# Nanobody substitutions against a Rhodococcus STAS domain-containing protein

Target, a STAS domain-containing protein from Rhodococcus: MTVSDFTDVRSTAPARRHSIGIESYSPDLTVVRAVGELDMSARADLVNALDGALRGNAVVLLDLSAVDFMYSGAASVIVDAVERSDGRVEVFAPTRPARRVLDAVGASFIGEDPSAR

Starting nanobody, numbered sequentially along its chain: QVQLVESGGGLVQPGGSLRLSCAASGIIYYPLIMGWYRQAPGKQRELVARSSRRGRTYYADSVKGRFTISRDNDKSTVYLQMNSLKPEDTAVYYCNILGFPLTRGEPFDSWGQGTQVTVSS

In silico complex, binder last:
Amino acid sequence: MTVSDFTDVRSTAPARRHSIGIESYSPDLTVVRAVGELDMSARADLVNALDGALRGNAVVLLDLSAVDFMYSGAASVIVDAVERSDGRVEVFAPTRPARRVLDAVGASFIGEDPSAR
Amino acid sequence: QVQLVESGGGLVQPGGSLRLSCAASGIIYYPLIMGWYRQAPGKQRELVARSSRRGRTYYADSVKGRFTISRDNDKSTVYLQMNSLKPEDTAVYYCNILGFPLTRGEPFDSWGQGTQVTVSS
Repeated sequence: MTVSDFTDVRSTAPARRHSIGIESYSPDLTVVRAVGELDMSARADLVNALDGALRGNAVVLLDLSAVDFMYSGAASVIVDAVERSDGRVEVFAPTRPARRVLDAVGASFIGEDPSAR
Repeated sequence: QVQLVESGGGLVQPGGSLRLSCAASGIIYYPLIMGWYRQAPGKQRELVARSSRRGRTYYADSVKGRFTISRDNDKSTVYLQMNSLKPEDTAVYYCNILGFPLTRGEPFDSWGQGTQVTVSS
């Protein structure tokens, strides 16, 4: 695999405005990090990342702190994952773009914790 | 900084019971997973039990049915009820919290200094 092959692909297609990665922080915790704009093009990537992270028994932290935009369909994917996992998915949404959409669909998330003492 | 204080260890006869507790305090954090590990002399530290924020639990096979983990999210406290204790349960028991800062950051784990549990005749 060479840089020229990779460059040719990128020179002909629009750049993705999002990225979604999975990090196994420990056997007990997997972190899914989303970055950028979660529009309709991100739906499949988000589903695949959450499904992949949920294959094991780890708690899954979905980190939305670097998300600049989220369409309602992405929020629906997140709500479905939280519900199907019986609480294994924790959603971290400290920024307004993600929170606004998650609030609109009635989703639960963390972002500010007044219980820290 | 997160500070963990374990209590409840001690010397007990086989078949006896002990209840460990671990209170967490410190700066703003979100405790995703709280758990108990143990280490006997000359052995590697091993997972005993863990609990997620929403109450999902996991137990080592060697303790399943005898030990019960519970947590109080409001007090950031985790407990380990140990029943039917055996000599092989003798170890230093460590509290562990795997948390996430409320600000953008990386997960962190924090460990207590440990509490000795000794099971002998």

All structures and binding outcomes here are computational predictions, and none has been measured.

## The target's 110–112 loop

Step 1 introduces R53Y+L102R into the binder, where R53 grazes target E90 and L102 rests against target E112. The design ranks far higher and becomes the incumbent, the base for further substitutions. Y53 packs against target I110, and binder Y30 adds contacts with target F92 and G111. R102 only brushes the target, so the added aromatic packing is the likelier explanation, though neither substitution is tested alone.

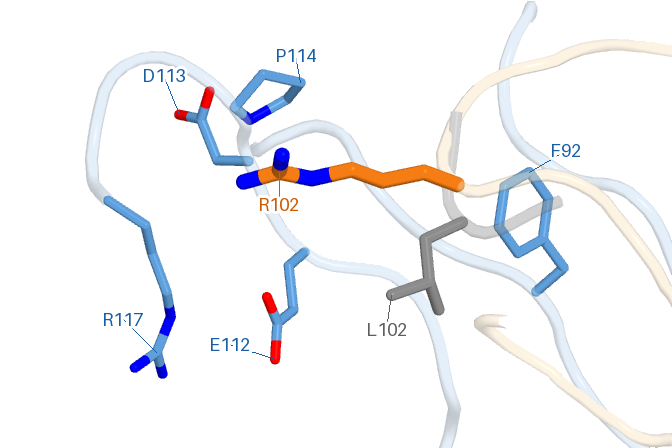
L102R near target F92, E112 and P114, with the old side chain gray, the new one orange and target residues blue. Throughout, dashed lines are the polar contacts of just the one model drawn; the description keeps to bonds found in a majority of the models.

Step 2 tries Y30P+L32I. Binder Y30 lies against target F92, I110 and G111 and hydrogen-bonds to the loop backbone, while binder L32 meets target L29 and L61. The result is a predicted loss. I32 keeps target L61 and reaches E90, but P30 makes no lasting contact, probably because proline has neither tyrosine's reach nor its hydroxyl.

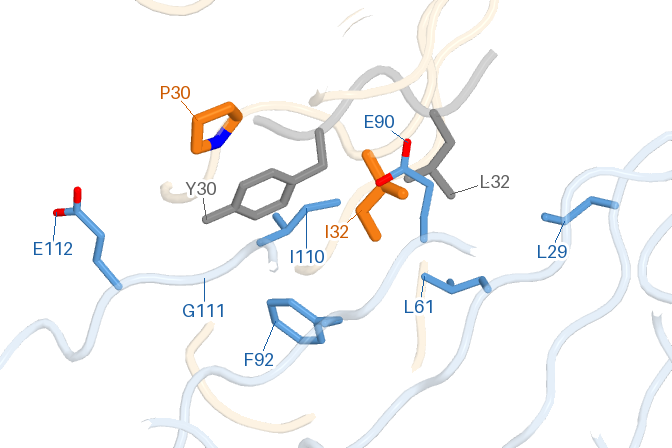
Y30P and L32I with target L29, L61, F92 and I110.

In step 3, Y30Q+Y53W replaces both binder tyrosines that touch target I110. This ranks lower than the incumbent. Q30 disengages, W53 moves onto target G111 and E112, and the pose shifts, breaking the salt bridge from binder R50 to target D28. The larger ring apparently cannot make up for these losses.

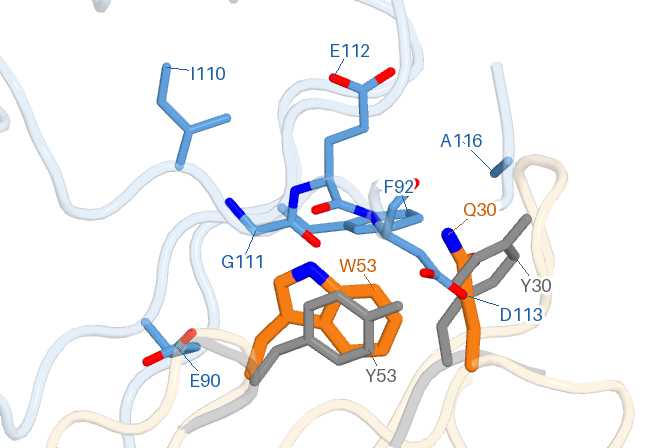
Y30Q and Y53W near target I110, G111 and E112, with the old binder overlaid on the new pose.

## CDR2, CDR3 and the target's strands

Step 4 makes R56S+G99M. Binder R56 presses against target R88, another positive charge, and binder G99 has no stable contact. A predicted gain follows, and both substitutions are kept. S56 sits against target G87, and binder Y53 gains a backbone hydrogen bond to target E90. Relief of charge repulsion is a plausible cause, although M99, still out of contact, could act indirectly.

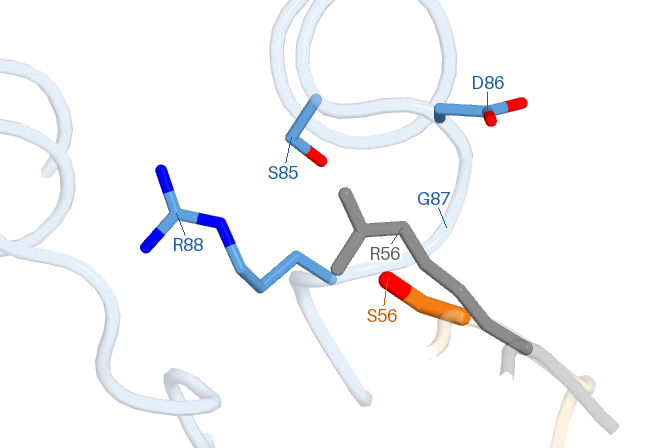
R56S beside target D86, G87 and R88.

Step 5, G105E+E106D, alters the binder residues holding target R33, G105 through its backbone and E106 through a salt bridge. The predicted loss is large. Neither new residue maintains a target contact. Aspartate may be too short for the bridge, and replacing glycine may restrict the loop's shape.

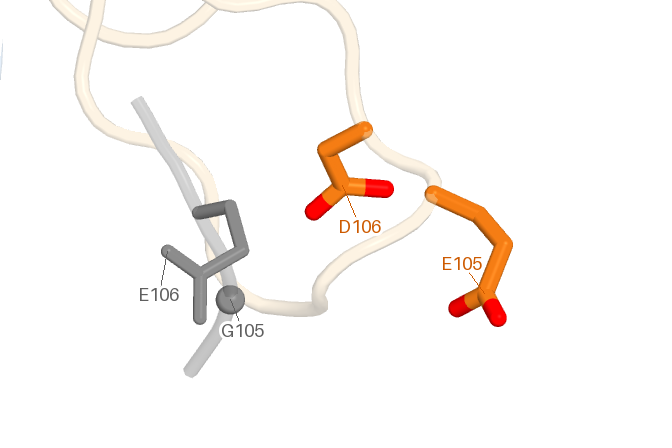
G105E and E106D, with the old binder overlaid on the new pose and no target residue close enough to draw.

With Y30T+T103E, step 6 changes the binder tyrosine on target F92, I110 and G111, along with a threonine that skims F92. The design ranks lower. Neither replacement engages the target, and the missing tyrosine contacts seem the greater cost.

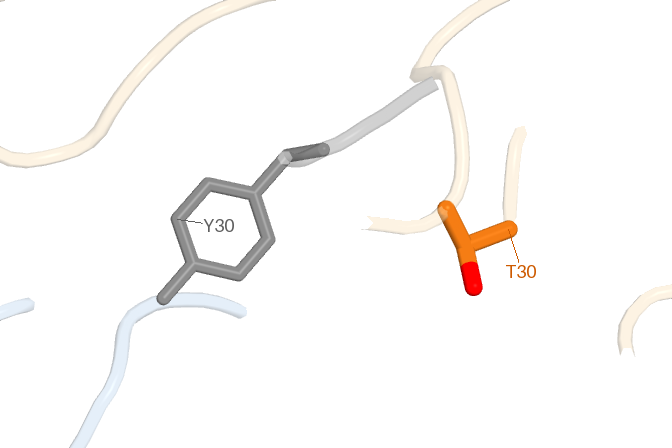
Y30T, with the old binder overlaid on the new pose and no target residue near enough to show.

Step 7 tests R50L+D109Y. Binder R50 forms a salt bridge with target D28, hydrogen-bonds to the N57 backbone and touches V59, whereas binder D109 hardly meets target Y25. The pair ranks far lower. Y109 gains packing on target Y25 and L29, but L50 retains only V59, suggesting that the added hydrophobic contact cannot replace arginine's polar bonds.

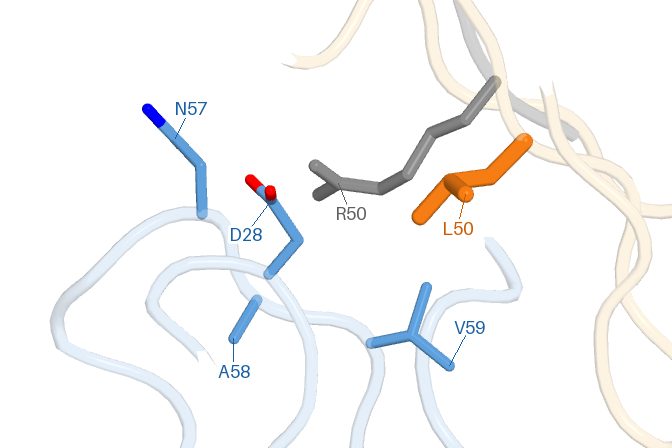
R50L with target D28, N57 and V59.

Step 8 brings S52H+R104Y. Binder S52 touches target V59 and hydrogen-bonds to E90, and binder R104 lies against target S65. A large predicted loss results. H52 meets target V59 and R88, but the bonds to E90 from binder positions 52 and 53 disappear, and Y104 only grazes target F92. Histidine may be too bulky to let CDR2 sit close to this strand.

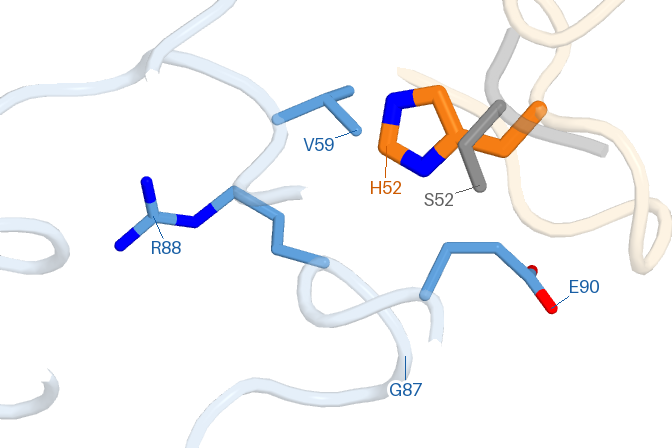
S52H among target V59, R88 and E90.

In step 9, Y30L+P107S replaces the binder tyrosine at the target's 110–112 loop and a proline that packs against target Y25 and L29, bonding to Y25 through the backbone. This ranks below the incumbent. The pose moves, L30 loses contact and S107 keeps only packing on Y25. Both sites give up contacts, so either could be responsible.

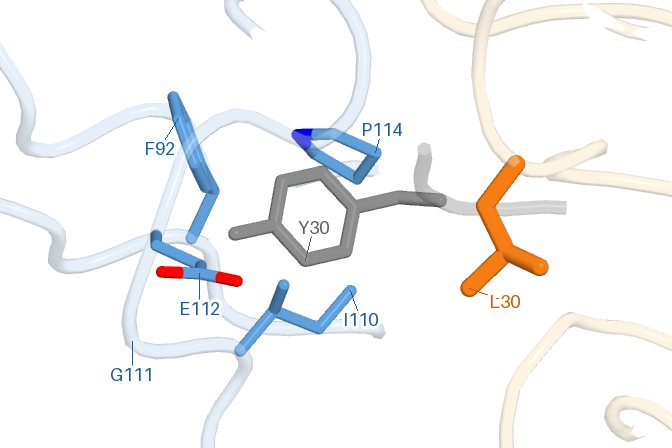
Y30L near target F92, I110 and G111.

Step 10 makes L32V+R54D. Binder L32 contacts target L29, L61 and E90, and binder R54 holds E90 by a salt bridge and a backbone hydrogen bond. The design ranks far lower. The shorter V32 scarcely reaches the target, while D54 keeps the backbone bond but places a negative charge beside E90. Weaker packing and repulsion probably both contribute.

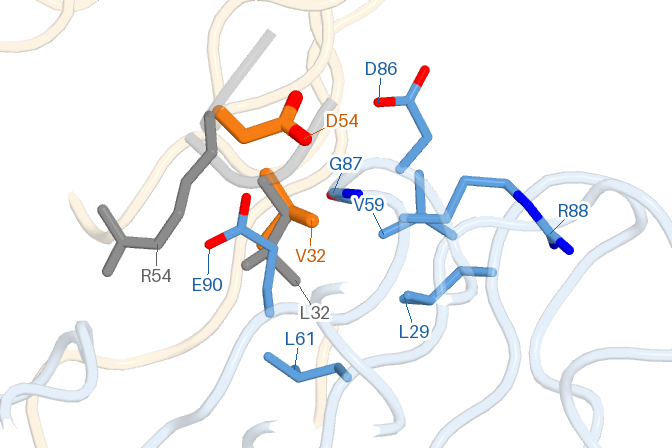
L32V and R54D with target L29, L61 and E90.

Step 11 applies L98I+F100M, where binder L98 covers target Y25 and L29 and binder F100 covers target L61 and F92. The design ranks higher and becomes the incumbent. Both new residues keep the same partners. Binder D109 now hydrogen-bonds to target Y25 and binder T103 meets target E112, while binder G105 and P107 lose their backbone bonds. CDR3 may settle better around the new side chains, but the contacts do not clearly explain the gain.

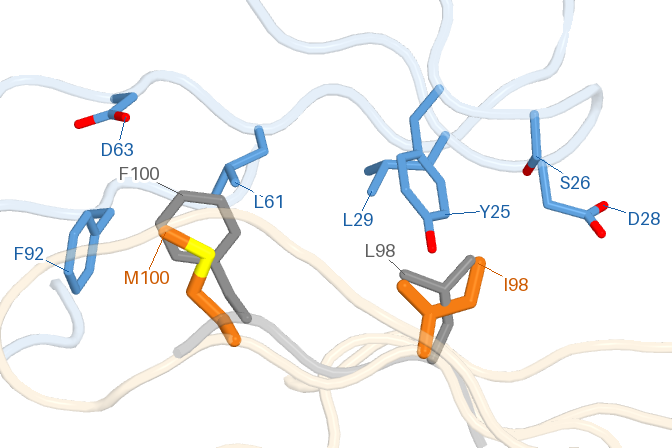
L98I and F100M against target Y25, L29, L61 and F92.

## CDR1 at target D28, L29 and V59

Step 12 tries I33F+G105N. Binder I33 packs against target D28, L29 and V59, and binder G105 now just brushes target D63. The outcome is a large predicted loss. The pose shifts, with F33 lying on target V59, R88 and E90 and N105 out of contact. Binder L32 also leaves target L29, suggesting that the ring displaces CDR1.

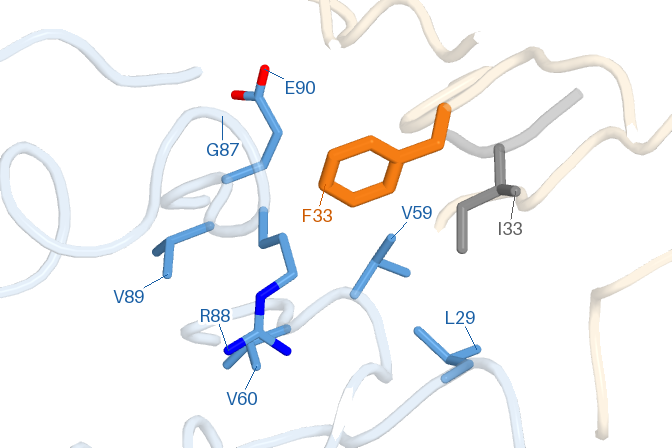
I33F with target L29, V59, R88 and E90.

Step 13, I33F+S52N, changes the same isoleucine and the binder serine bonded to target E90. It ranks far lower. N52 preserves that bond and adds one to the target G87 backbone, yet F33 again abandons target D28 and L29. This points toward the phenylalanine as the main cost.

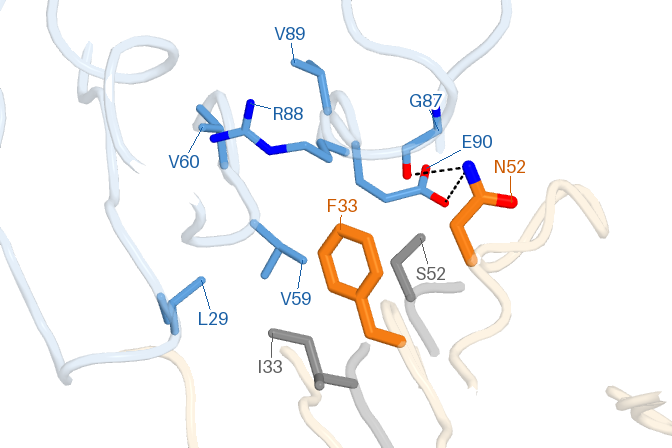
I33F and S52N near target V59, G87 and E90.

Step 14 pairs the substitutions I33F+D109E, the latter at the binder aspartate that hydrogen-bonds to target Y25. The predicted loss is again large. In a shifted pose, F33 lies toward target R88, V89 and E90. E109 bonds to target S26 instead of Y25 and approaches the negative D28, so repulsion may compound a poor fit.

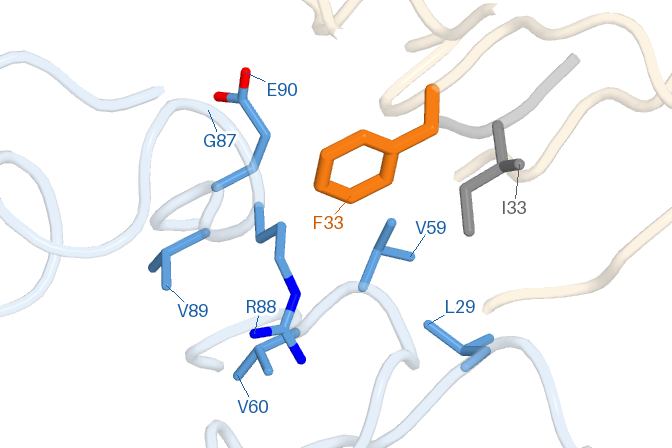
I33F beside target V59, R88, V89 and E90.

Step 15 combines Y30S+I33F, at binder residues touching target I110 and G111 and target D28, L29 and V59, respectively. This ranks far below the incumbent. S30 only skims I110, and F33 only skims L29. Although never tested alone, I33F accompanies a large predicted loss with every partner, suggesting that the site suits a compact aliphatic side chain.

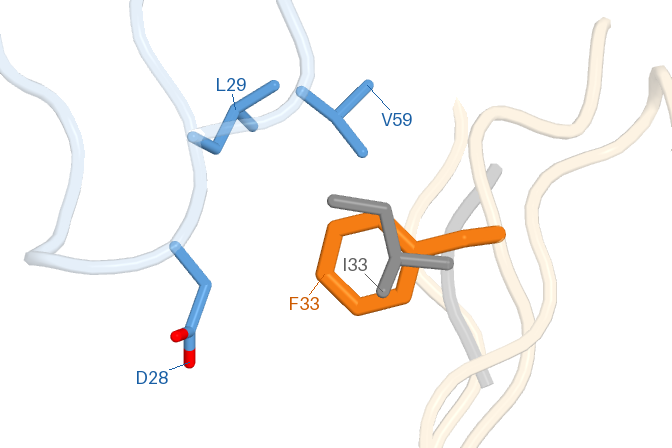
I33F near target D28, L29 and V59.

## Target Y25 and the 110–114 segment

In step 16, Y30L+I98L replaces the binder tyrosine on target I110 and G111 and restores leucine where I98 meets target Y25 and L29. The design ranks lower. L30 touches I110 without tyrosine's hydrogen bond, L98 keeps only L29, and binder R54 loses bonds to the target backbone. Hydrophobicity alone seems insufficient at position 30, though the reversion may also matter.

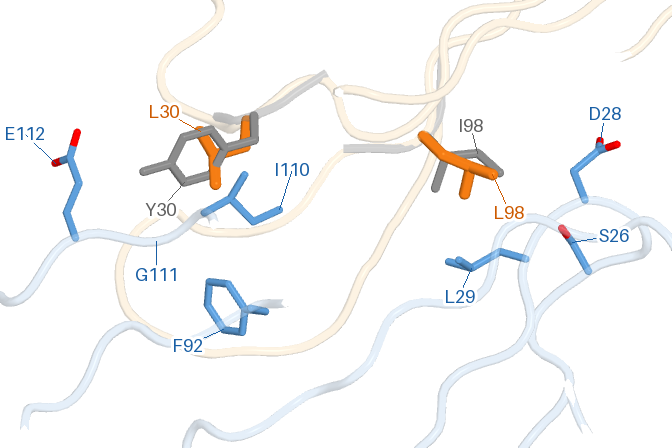
Y30L and I98L with target L29, I110 and G111.

Step 17 tests R102F+R104Y. Binder R102 by now holds target E112 through a salt bridge and a backbone hydrogen bond, while binder R104 lightly touches target A66 and F92. A large predicted loss follows. F102 moves to target D113 and P114, Y104 remains peripheral, and binder Y53 leaves target I110. Losing the E112 bonds is a likely cause, but R104Y also features in the loss at step 8 and may contribute.

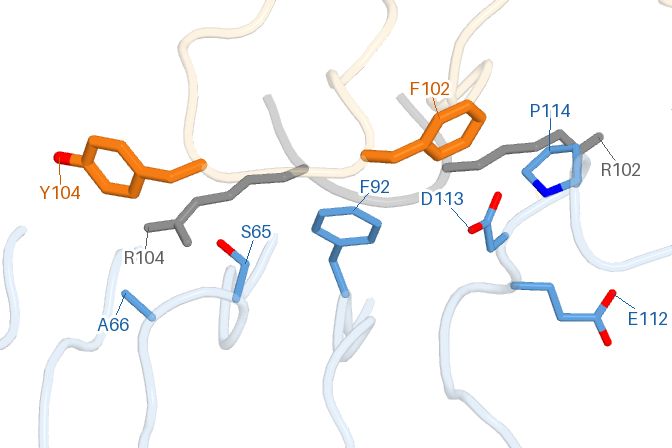
R102F and R104Y near target S65, A66, E112 and P114.

## What the target wants from a binder

The best design is the step 11 incumbent, carrying R53Y+R56S+L98I+G99M+F100M+L102R. It ranks far higher than the start, and its interface is predicted with confidence.

Final nanobody: QVQLVESGGGLVQPGGSLRLSCAASGIIYYPLIMGWYRQAPGKQRELVARSSYRGSTYYADSVKGRFTISRDNDKSTVYLQMNSLKPEDTAVYYCNIIMMPRTRGEPFDSWGQGTQVTVSS

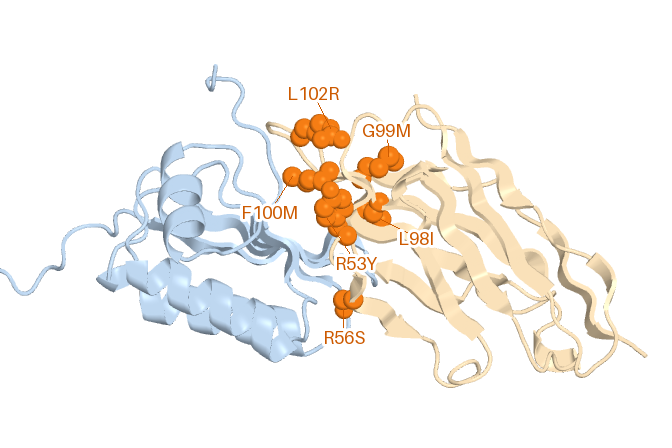
The final complex, with the target pale blue, the binder pale orange and side chains that differ from the start as orange spheres.

Since substitutions come in pairs, individual preferences are inferences. The predictions favor hydrophobic cover for target Y25, L29, V59, L61 and F92, supplied by binder L32, I33, I98, M100 and P107. At target I110 and G111 they favor tyrosines at binder positions 30 and 53, with Y30 providing both packing and a hydrogen bond.

Around this core, the predictions favor long, complementary charges: binder R50, R54 and R102 against target D28, E90 and E112, and binder E106 against target R33. Small polar residues suit binder positions 52 and 56, and binder D109 supplies hydrogen bonds to target Y25.

They disfavor replacing binder Y30, placing rings at binder positions 33, 52 or 104, shortening L32 or E106, removing the salt-bridging arginines, and setting like charges beside target R88, E90 or D28.